Researcher: A loop phenylalanine, with an isoleucine beside it, stands out in this site on small nuclear ribonucleoprotein G from Dikarya. The target sequence is: MSKAAAPDLKKYLDKQVFVQLNGSRKVYGVLRGYDIFLNIVVEDAYEEKSTGEKAPIGSAAIRGNSVIMIEALDKIA

The starting antibody Fv is: VH: QVQLQESGPGLVKPSQTLSLTCSFSGFSLSTSYVDVGWIRQPSGKGLEWLAHIGFFGIKAYNPSLKSRLTISKDTSKNQVSLKITSVTAADTAVYFCARFDGSDMGYDSWGQGTLVTVSS VL: DIQMTQSTSSLSASVGDRVTITCRASQSISGYLNWYQQKPGKAVKLLIYWADSLHSGVPSRFSGSGSGTDYTLTISSLQQEDFATYFCQQTYDTILTFGQGTKLEIK

Backbone model:
Amino acid sequence: MSKAAAPDLKKYLDKQVFVQLNGSRKVYGVLRGYDIFLNIVVEDAYEEKSTGEKAPIGSAAIRGNSVIMIEALDKIA
Amino acid sequence: QVQLQESGPGLVKPSQTLSLTCSFSGFSLSTSYVDVGWIRQPSGKGLEWLAHIGFFGIKAYNPSLKSRLTISKDTSKNQVSLKITSVTAADTAVYFCARFDGSDMGYDSWGQGTLVTVSS
Amino acid sequence: DIQMTQSTSSLSASVGDRVTITCRASQSISGYLNWYQQKPGKAVKLLIYWADSLHSGVPSRFSGSGSGTDYTLTISSLQQEDFATYFCQQTYDTILTFGQGTKLEIK
């Protein structure tokens, strides 16, 4: 994920988010943190499998270069 | 109540290694999603960014100084350190540490700075 | 790395003036730009982040604007406490760089 393609992560902090990863992987969770490298931490996270199965993963630290897109699932004020 | 305090030697001889430590209060490096940077300012000059360590431990260095710089983090002591090897008079400056808060994407808290003089 | 240029090194103004300080990047930085204030004997203070967002506790007379390569810091009605040196900084690259600073002095 480049900063030119990244959303305003400040608005997503402590919000439920959807994270599209490389390899068609999908993660849902609460955005708890990020750094200048756009690495992110999501908590209460699960991975959605292609079958629709939701696999809980707890807290996940995700390398920024694996993120294709991040989207808020909660309404942003 | 976030506070940062630089600690350094004051005076260093040319060719020696300069070691600096930044100590934090009001937040924890182990539980906070923050980065830490080092910035210096020679007398009467502008700010020069030196190094940055992320909350995952990923590091970035000023390319003009990269071979001489080492940034490290000790979460058990709530400290970040910077070493600069082979110092010269050009390294004489006030050295600042600063917290980089990802929610502001900026250095939102700075220490007061510590003067380091490299004297032959 | 991305070079940040503040073309004015020193600016004189009077209390009550509207002041504009400019900063130019050597490439587009997509709004990843901060402004800092430095006074002698004081900790450096973040004023503006993300080009136009006001940091908590900063007076509303400060504002930021710009996009692409060109950015400005504006003080709408200069106060005595605003005489300081102002630095821009880009956070687009992982190699962070500052402008050289603009010193705002009492006329």
């Amino acid at each position: 994920m480049s900063k030119a393609a990244a959303p305003d992560l400040k608005k997503y902090l402590d919000k439920q988010v959807f994270v599209q990863l490389n390899g068609s992987r999908k993660v849902y969770g609460v955005l708890r943190g990020y750094d200048i490298f756009l690495n992110i931490v999501v908590e209460d996270a699960y991975e959605e499998k292609s079958t629709g199965e939701k696999a809980p993963i707890g807290s996940a630290a995700i390398r920024g270069n694996s993120v294709i897109m991040i989207e808020a699932l909660d309404k942003i004020a | 109540q976030v506070q940062l305090q630089e600690s350094g030697p004051g005076l260093v001889k040319p060719s020696q290694t300069l070691s600096l430590t930044c100590s934090f209060s009001g937040f924890s490096l182990s539980t906070s999603y923050v980065d830490v940077g080092w910035i210096r300012q020679p007398s009467g000059k502008g700010l020069e960014w030196l190094a940055h360590i992320g909350f995952f431990g990923i590091k970035a260095y000023n390319p003009s100084l990269k071979s001489r710089l080492t940034i490290s983090k000790d979460t058990s002591k709530n400290q970040v350190s910077l070493k600069i090897t082979s110092v010269t008079a050009a390294d004489t400056a006030v050295y600042f540490c600063a917290r980089f808060d990802g929610s502001d994407m900026g250095y939102d808290s700075w220490g007061q700075g510590t003067l380091v003089t490299v004297s032959s | 790395d991305i070079q940040m240029t503040q073309s004015t090194s020193s600016l004189s103004a009077s209390v009550g003036d509207r002041v504009t300080i400019t900063c130019r990047a050597s490439q587009s930085i997509s709004g990843y730009l901060n402004w800092y204030q430095q006074k002698p004997g004081k900790a450096v203070k973040l004023l503006i982040y993300w080009a136009d967002s006001l940091h908590s506790g900063v007076p509303s007379r400060f504002s930021g604007s710009g996009s692409g390569t060109d950015y400005t810091l504006t003080i709408s009605s200069l106060q005595q406490e605003d005489f300081a040196t102002y630095f821009c900084q880009q956070t687009y690259d992982t190699i962070l760089t500052f402008g050289q600073g603009t010193k705002l002095e009492i006329k």

How do they meet?

Modeller: Every structure and outcome here is computed rather than measured, with changes in binding judged by how a structure prediction model rates each variant's interface. Numbering runs sequentially along each chain, not by an antibody scheme, and binder residues carry VH or VL.

At the start, target F37 lies against VH I58, VH A60 and VL T94, and target I36 against VH H52, VH F100 and VL L96. VH Y33, VH F55 and VH F56 cover the neighbouring strands, while VL reaches the helical target residues K3 and K10.

Researcher: What does VH F55R, in CDR-H2, do?

Modeller: Predicted affinity falls sharply, so the starting design remains the incumbent. The phenylalanine rests on target Y34, D35 and V41, whereas the arginine variant cannot be placed reliably. Trading a nonpolar ring for a flexible, charged chain probably costs that packing.

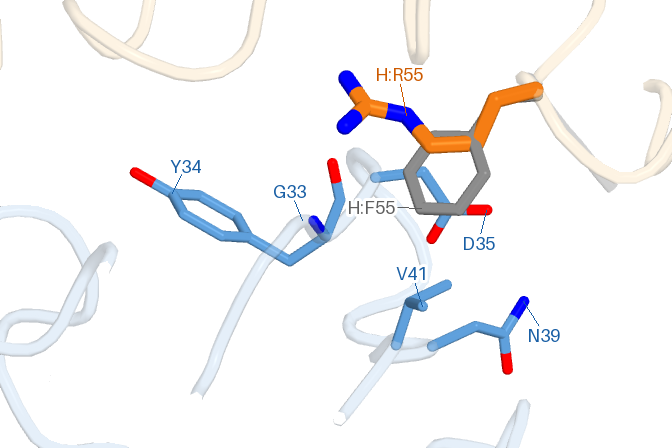
VH F55R laid onto the earlier design's pose near target Y34, D35 and V41, with the old side chain gray, the new one orange and target residues blue. Each close-up shows one of several predicted models, with close polar atoms joined by dashes; the text counts only contacts that most of the models share.

Researcher: And VL T94I, in CDR-L3?

Modeller: It ranks worse and is dropped. The threonine touches target F37. Isoleucine might seem a natural partner for that ring, but its modelled pose is too uncertain to show whether the extra bulk or the missing hydroxyl matters.

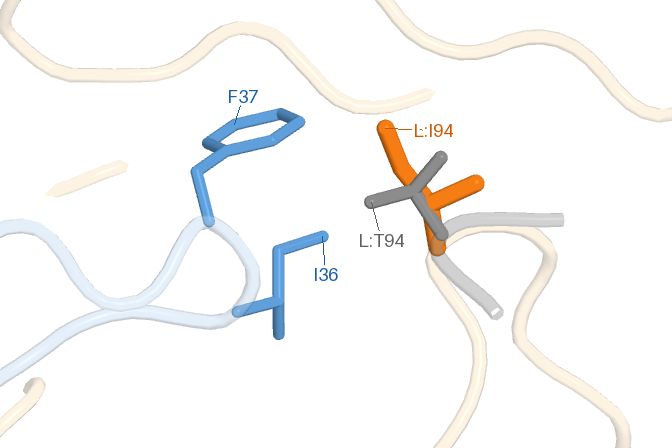
VL T94I beside target I36 and F37.

Researcher: How does VH I58E, in CDR-H2, fare?

Modeller: It ranks better and becomes the incumbent. Isoleucine offers only packing against target F37. Glutamate keeps that, adding a hydrogen bond to target N39 and a salt bridge to target R63. A long polar side chain seems to suit this edge of the loop, despite the like charge of target D35 nearby. Elsewhere, VL S53 gains a hydrogen bond to target K10.

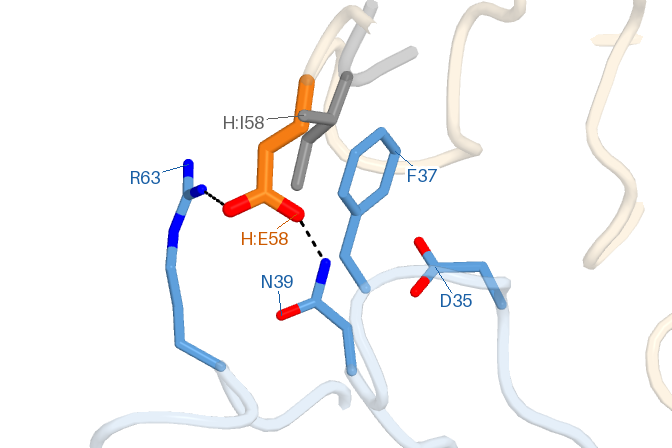
VH I58E among target D35, F37, N39 and R63.

Researcher: What about VH G54F, in the same loop?

Modeller: That variant ranks far worse, and glycine stays. The glycine only grazes target F37, and with phenylalanine no dependable arrangement emerges. There may be too little room for a ring, or the loop may need a backbone shape that glycine adopts easily.

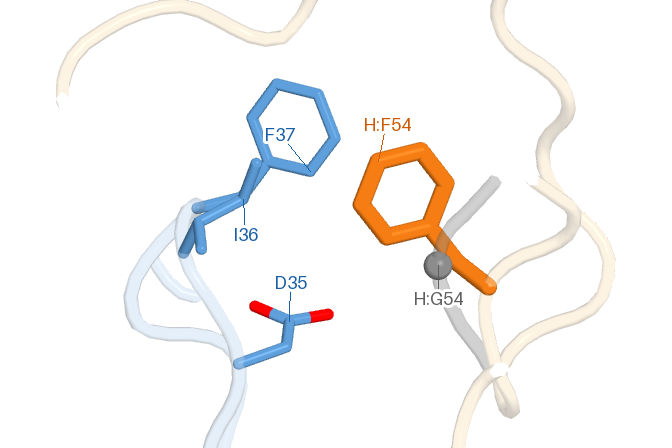
VH G54F near target D35, I36 and F37.

Researcher: What happens with VL L96I, in CDR-L3?

Modeller: Predicted affinity is about level, so the incumbent keeps leucine. Both isomers sit against target I36, which suggests that either supplies the nonpolar surface needed. Elsewhere, VH Y33 gains contact with target R32 and G33 while VL W50 loses target L13 and Y34, with no evident net effect.

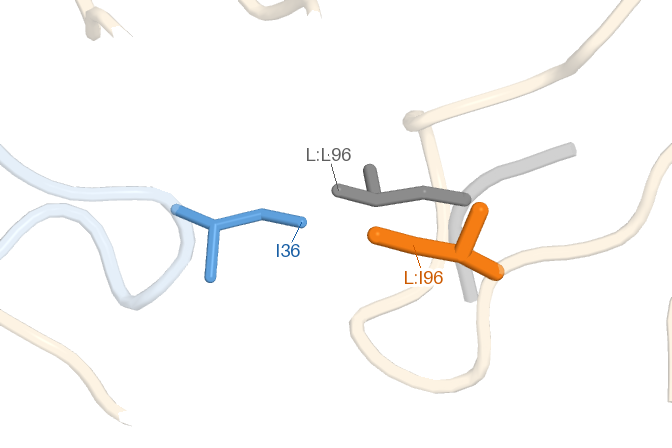
VL L96I next to target I36.

Researcher: And VH G54Y, in CDR-H2?

Modeller: Predicted affinity falls steeply, and the mutation is discarded. Tyrosine presses on target I36 and F37, where glycine hardly reaches, and VH D104 gains a salt bridge to target K3. However, VH H52 loses target I36, and VH D35 parts from target D35. I infer that the ring makes its contacts by displacing neighbours that fit better.

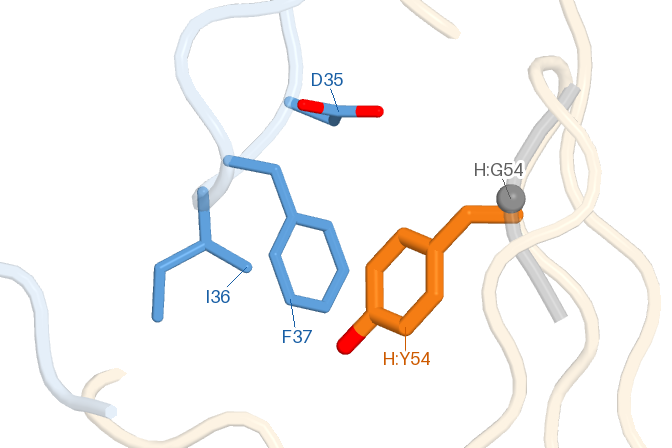
VH G54Y with target D35, I36 and F37.

Researcher: Where does VH E58P land?

Modeller: It ranks worse, so glutamate is retained. Proline still meets target F37, but cannot form the hydrogen bond to target N39 or the salt bridge to target R63. As with isoleucine, nonpolar contact alone appears to offer less here, and proline may also constrain the backbone.

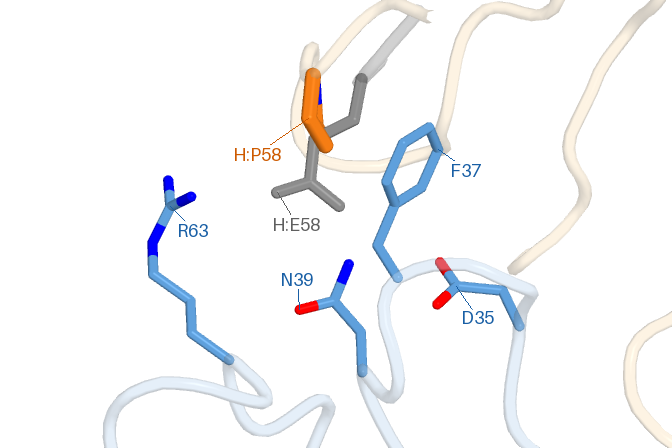
VH E58P near target D35, F37, N39 and R63.

Researcher: What of the charge reversal next door, VH K59E?

Modeller: Predicted affinity rises, and this mutation joins VH I58E in the incumbent. Lysine and glutamate both merely brush target F37, and some contacts disappear, including the salt bridge from VH E58 to target R63. The contacts don't explain the gain, though a longer-range electrostatic effect is possible.

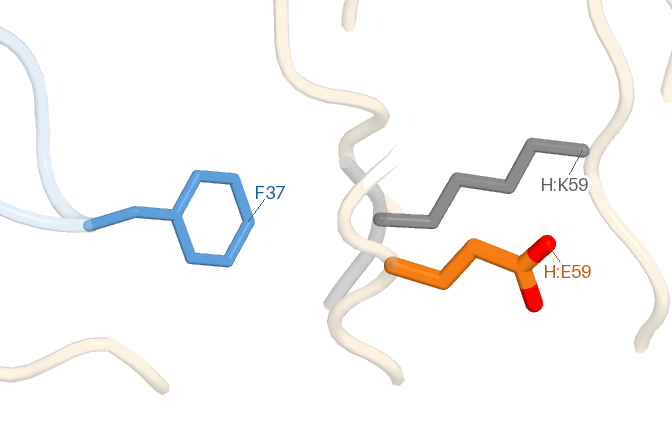
VH K59E beside target F37.

Researcher: How does VH D35G, in CDR-H1, compare?

Modeller: It ranks worse and is not kept. The binder's aspartate lies against target D35, close enough for their charges to repel. Glycine removes that repulsion but makes no lasting contact, and VH F100 also loses target D35. The aspartate may help position its neighbours enough to outweigh its charge.

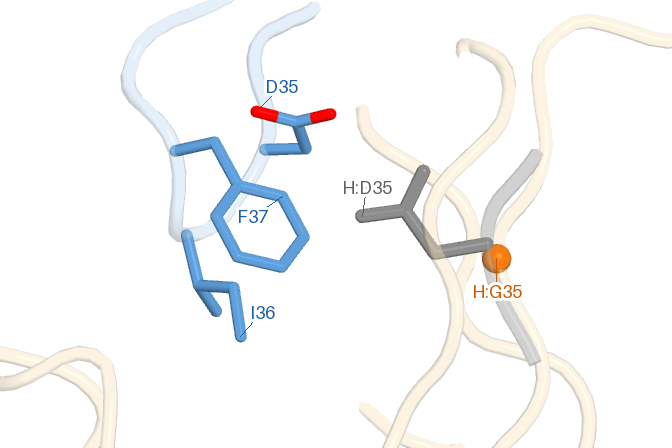
VH D35G facing target D35, I36 and F37.

Researcher: What does VH E58D do in CDR-H2?

Modeller: Predicted affinity falls, leaving the incumbent in place. Aspartate keeps the contact with target F37 and the hydrogen bond to target N39, and even restores the salt bridge to target R63. Those contacts don't account for the loss. Glutamate's extra methylene may allow a more comfortable geometry, since charge alone is evidently insufficient.

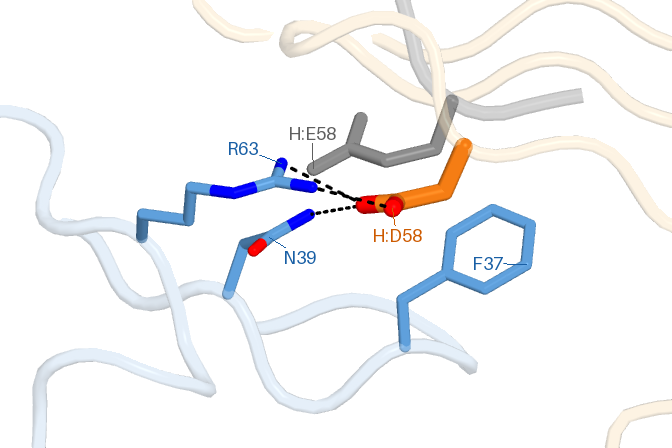
VH E58D with target F37, N39 and R63.

Researcher: And VH D35F, in CDR-H1?

Modeller: It ranks far worse, so aspartate stays. Phenylalanine still touches target D35, without the repulsion, but both VH G102 and VL Y32 lose their hydrogen bonds to target Y34. With glycine also unfavourable, this position seems to need something near aspartate's size or polarity to keep the surrounding loops seated.

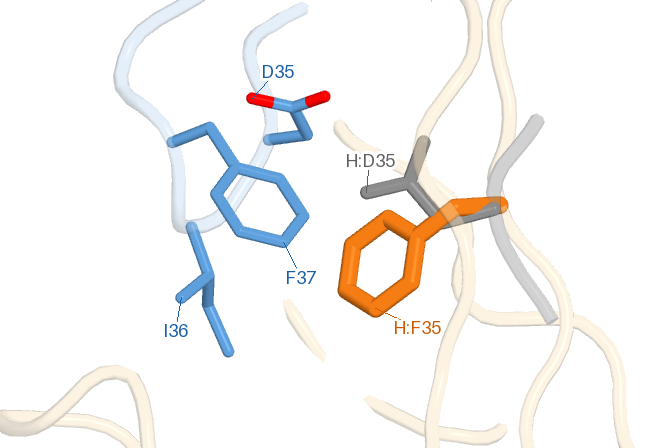
VH D35F near target D35, I36 and F37.

Researcher: How about VH G102M, in CDR-H3?

Modeller: This variant ranks better and takes over as the incumbent. Glycine contributes a backbone-to-backbone hydrogen bond with target Y34. Methionine preserves it and spreads its side chain over target G33, Y34, D35, N39 and V41. The flexible, nonpolar chain probably fills unused space over the strands, outweighing the contact VH F100 loses with target I36.

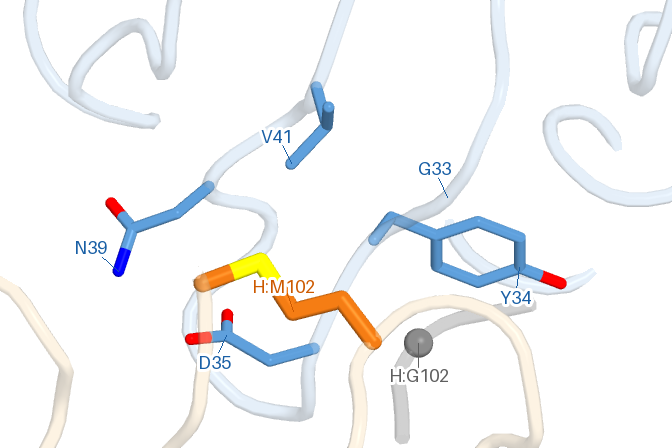
VH G102M among target G33, Y34, D35, N39 and V41.

Researcher: What does the same substitution do in CDR-H2, as VH G54M?

Modeller: Predicted affinity falls, and glycine is kept. Methionine reaches target I36 and F37, which glycine scarcely does, but VH H52 loses target F37. The penalty is milder than with either aromatic ring, as might be expected of a flexible chain in a cramped spot.

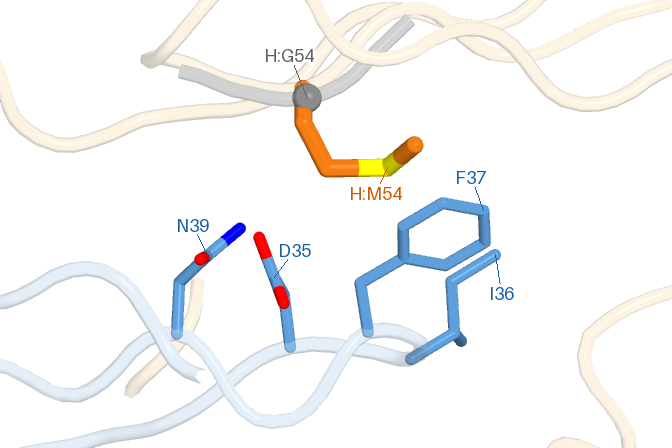
VH G54M beside target D35, I36, F37 and N39.

Researcher: And VH S103I, in CDR-H3?

Modeller: It ranks about the same and is not adopted. Serine and isoleucine each only skim target R32 and G33, so the added nonpolar surface apparently finds little to cover.

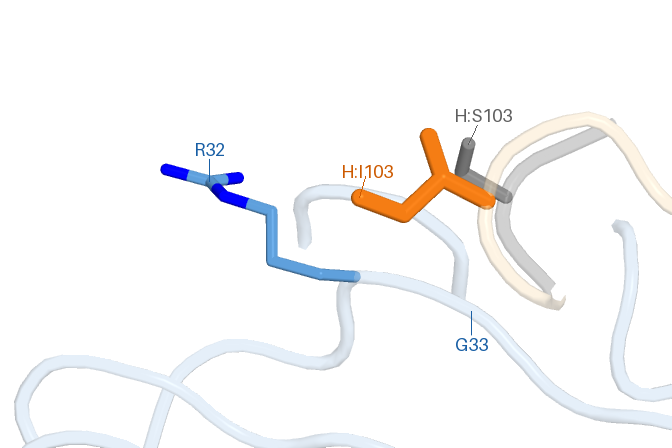
VH S103I near target R32 and G33.

Researcher: What about a ring there, VH S103Y?

Modeller: Predicted affinity holds roughly steady, and serine remains. Tyrosine reaches farther, lying against target D14 and R32 and hydrogen bonding to the former. Meanwhile, VH E58 comes close to the like charge of target D35. These effects may cancel, or the new bond may be worth little more than the bonds to water it replaces.

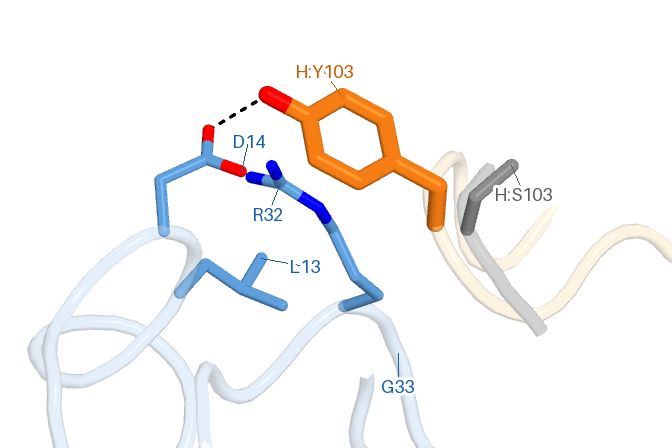
VH S103Y with target L13, D14, R32 and G33.

Researcher: How does VL Y92F, in CDR-L3, come out?

Modeller: It ranks about level with the incumbent, which stands. Tyrosine has only a glancing contact with target K3, while the phenylalanine variant hydrogen bonds to it through the binder's backbone. That bond needs no particular side chain, and the hydroxyl appears dispensable.

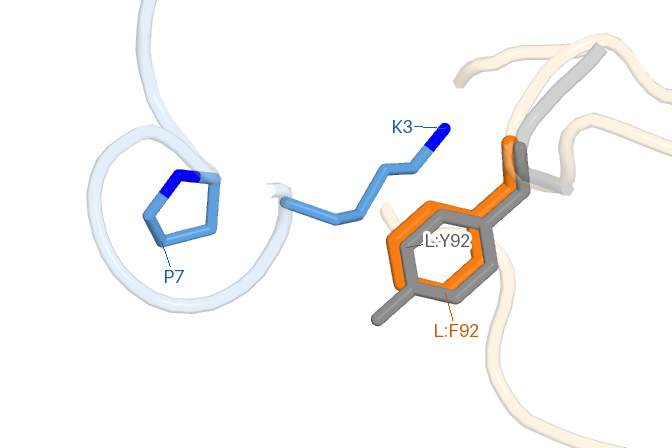
VL Y92F beside target K3 and P7.

Researcher: And its neighbour, VL T91I?

Modeller: Predicted affinity is essentially unchanged, so threonine stays. Threonine sits at the fringe of target I36, and isoleucine at the fringe of target K3 and I36. Neither seems engaged enough for the change in polarity to matter.

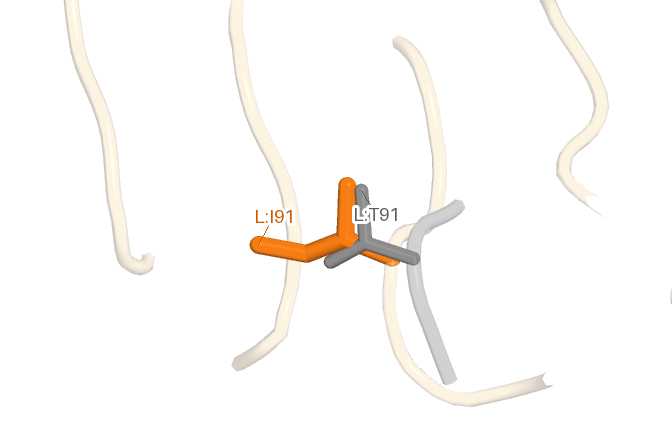
VL T91I, with no target residue close enough to be drawn.

Researcher: Which design is best overall?

Modeller: The one carrying VH I58E, VH K59E and VH G102M, with VL unchanged. It ranks far better than the start, and its interface is predicted with confidence. Its sequence is: VH: QVQLQESGPGLVKPSQTLSLTCSFSGFSLSTSYVDVGWIRQPSGKGLEWLAHIGFFGEEAYNPSLKSRLTISKDTSKNQVSLKITSVTAADTAVYFCARFDMSDMGYDSWGQGTLVTVSS VL: DIQMTQSTSSLSASVGDRVTITCRASQSISGYLNWYQQKPGKAVKLLIYWADSLHSGVPSRFSGSGSGTDYTLTISSLQQEDFATYFCQQTYDTILTFGQGTKLEIK

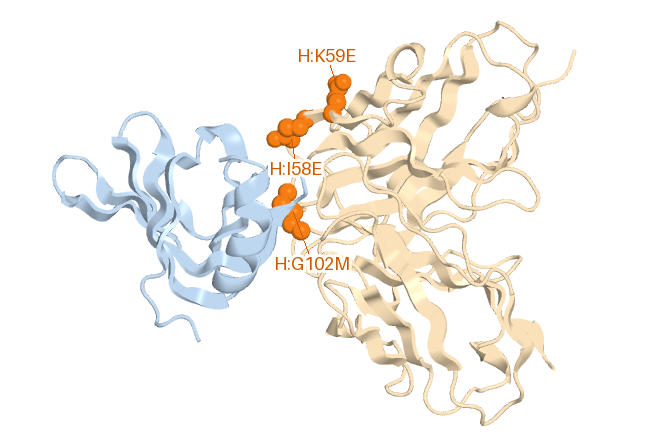
The whole final complex, with the target pale blue, the binder pale orange and the side chains that differ from the start as orange spheres.

Researcher: So what does this target want from a binder?

Modeller: The predictions favor snug packing around target I36 and F37, supplied by VH H52, VH A60 and VL L96, where isoleucine serves about equally. Beside that loop, they prefer glutamate at VH 58, touching target F37 and hydrogen bonding to target N39, over a shorter acid or a nonpolar residue. Glutamate also outranks lysine at VH 59, for unclear reasons.

Over the strands, they favor methionine at VH 102, which adds packing while keeping the backbone bond to target Y34. Aromatic residues carry much of the remaining modelled interface: VH Y33, VH F55 and VH F56 around target A61, and VL Y32 and VL W50 around target Y34.

They argue against bulk at VH 54, arginine at VH 55, isoleucine at VL 94, and replacing VH D35 with glycine or phenylalanine, despite its apparent charge clash. The mutations at VH 103, VL 91 and VL 92 make little difference. Added bulk looks most useful where it fills central space and preserves the hydrogen bonds already there.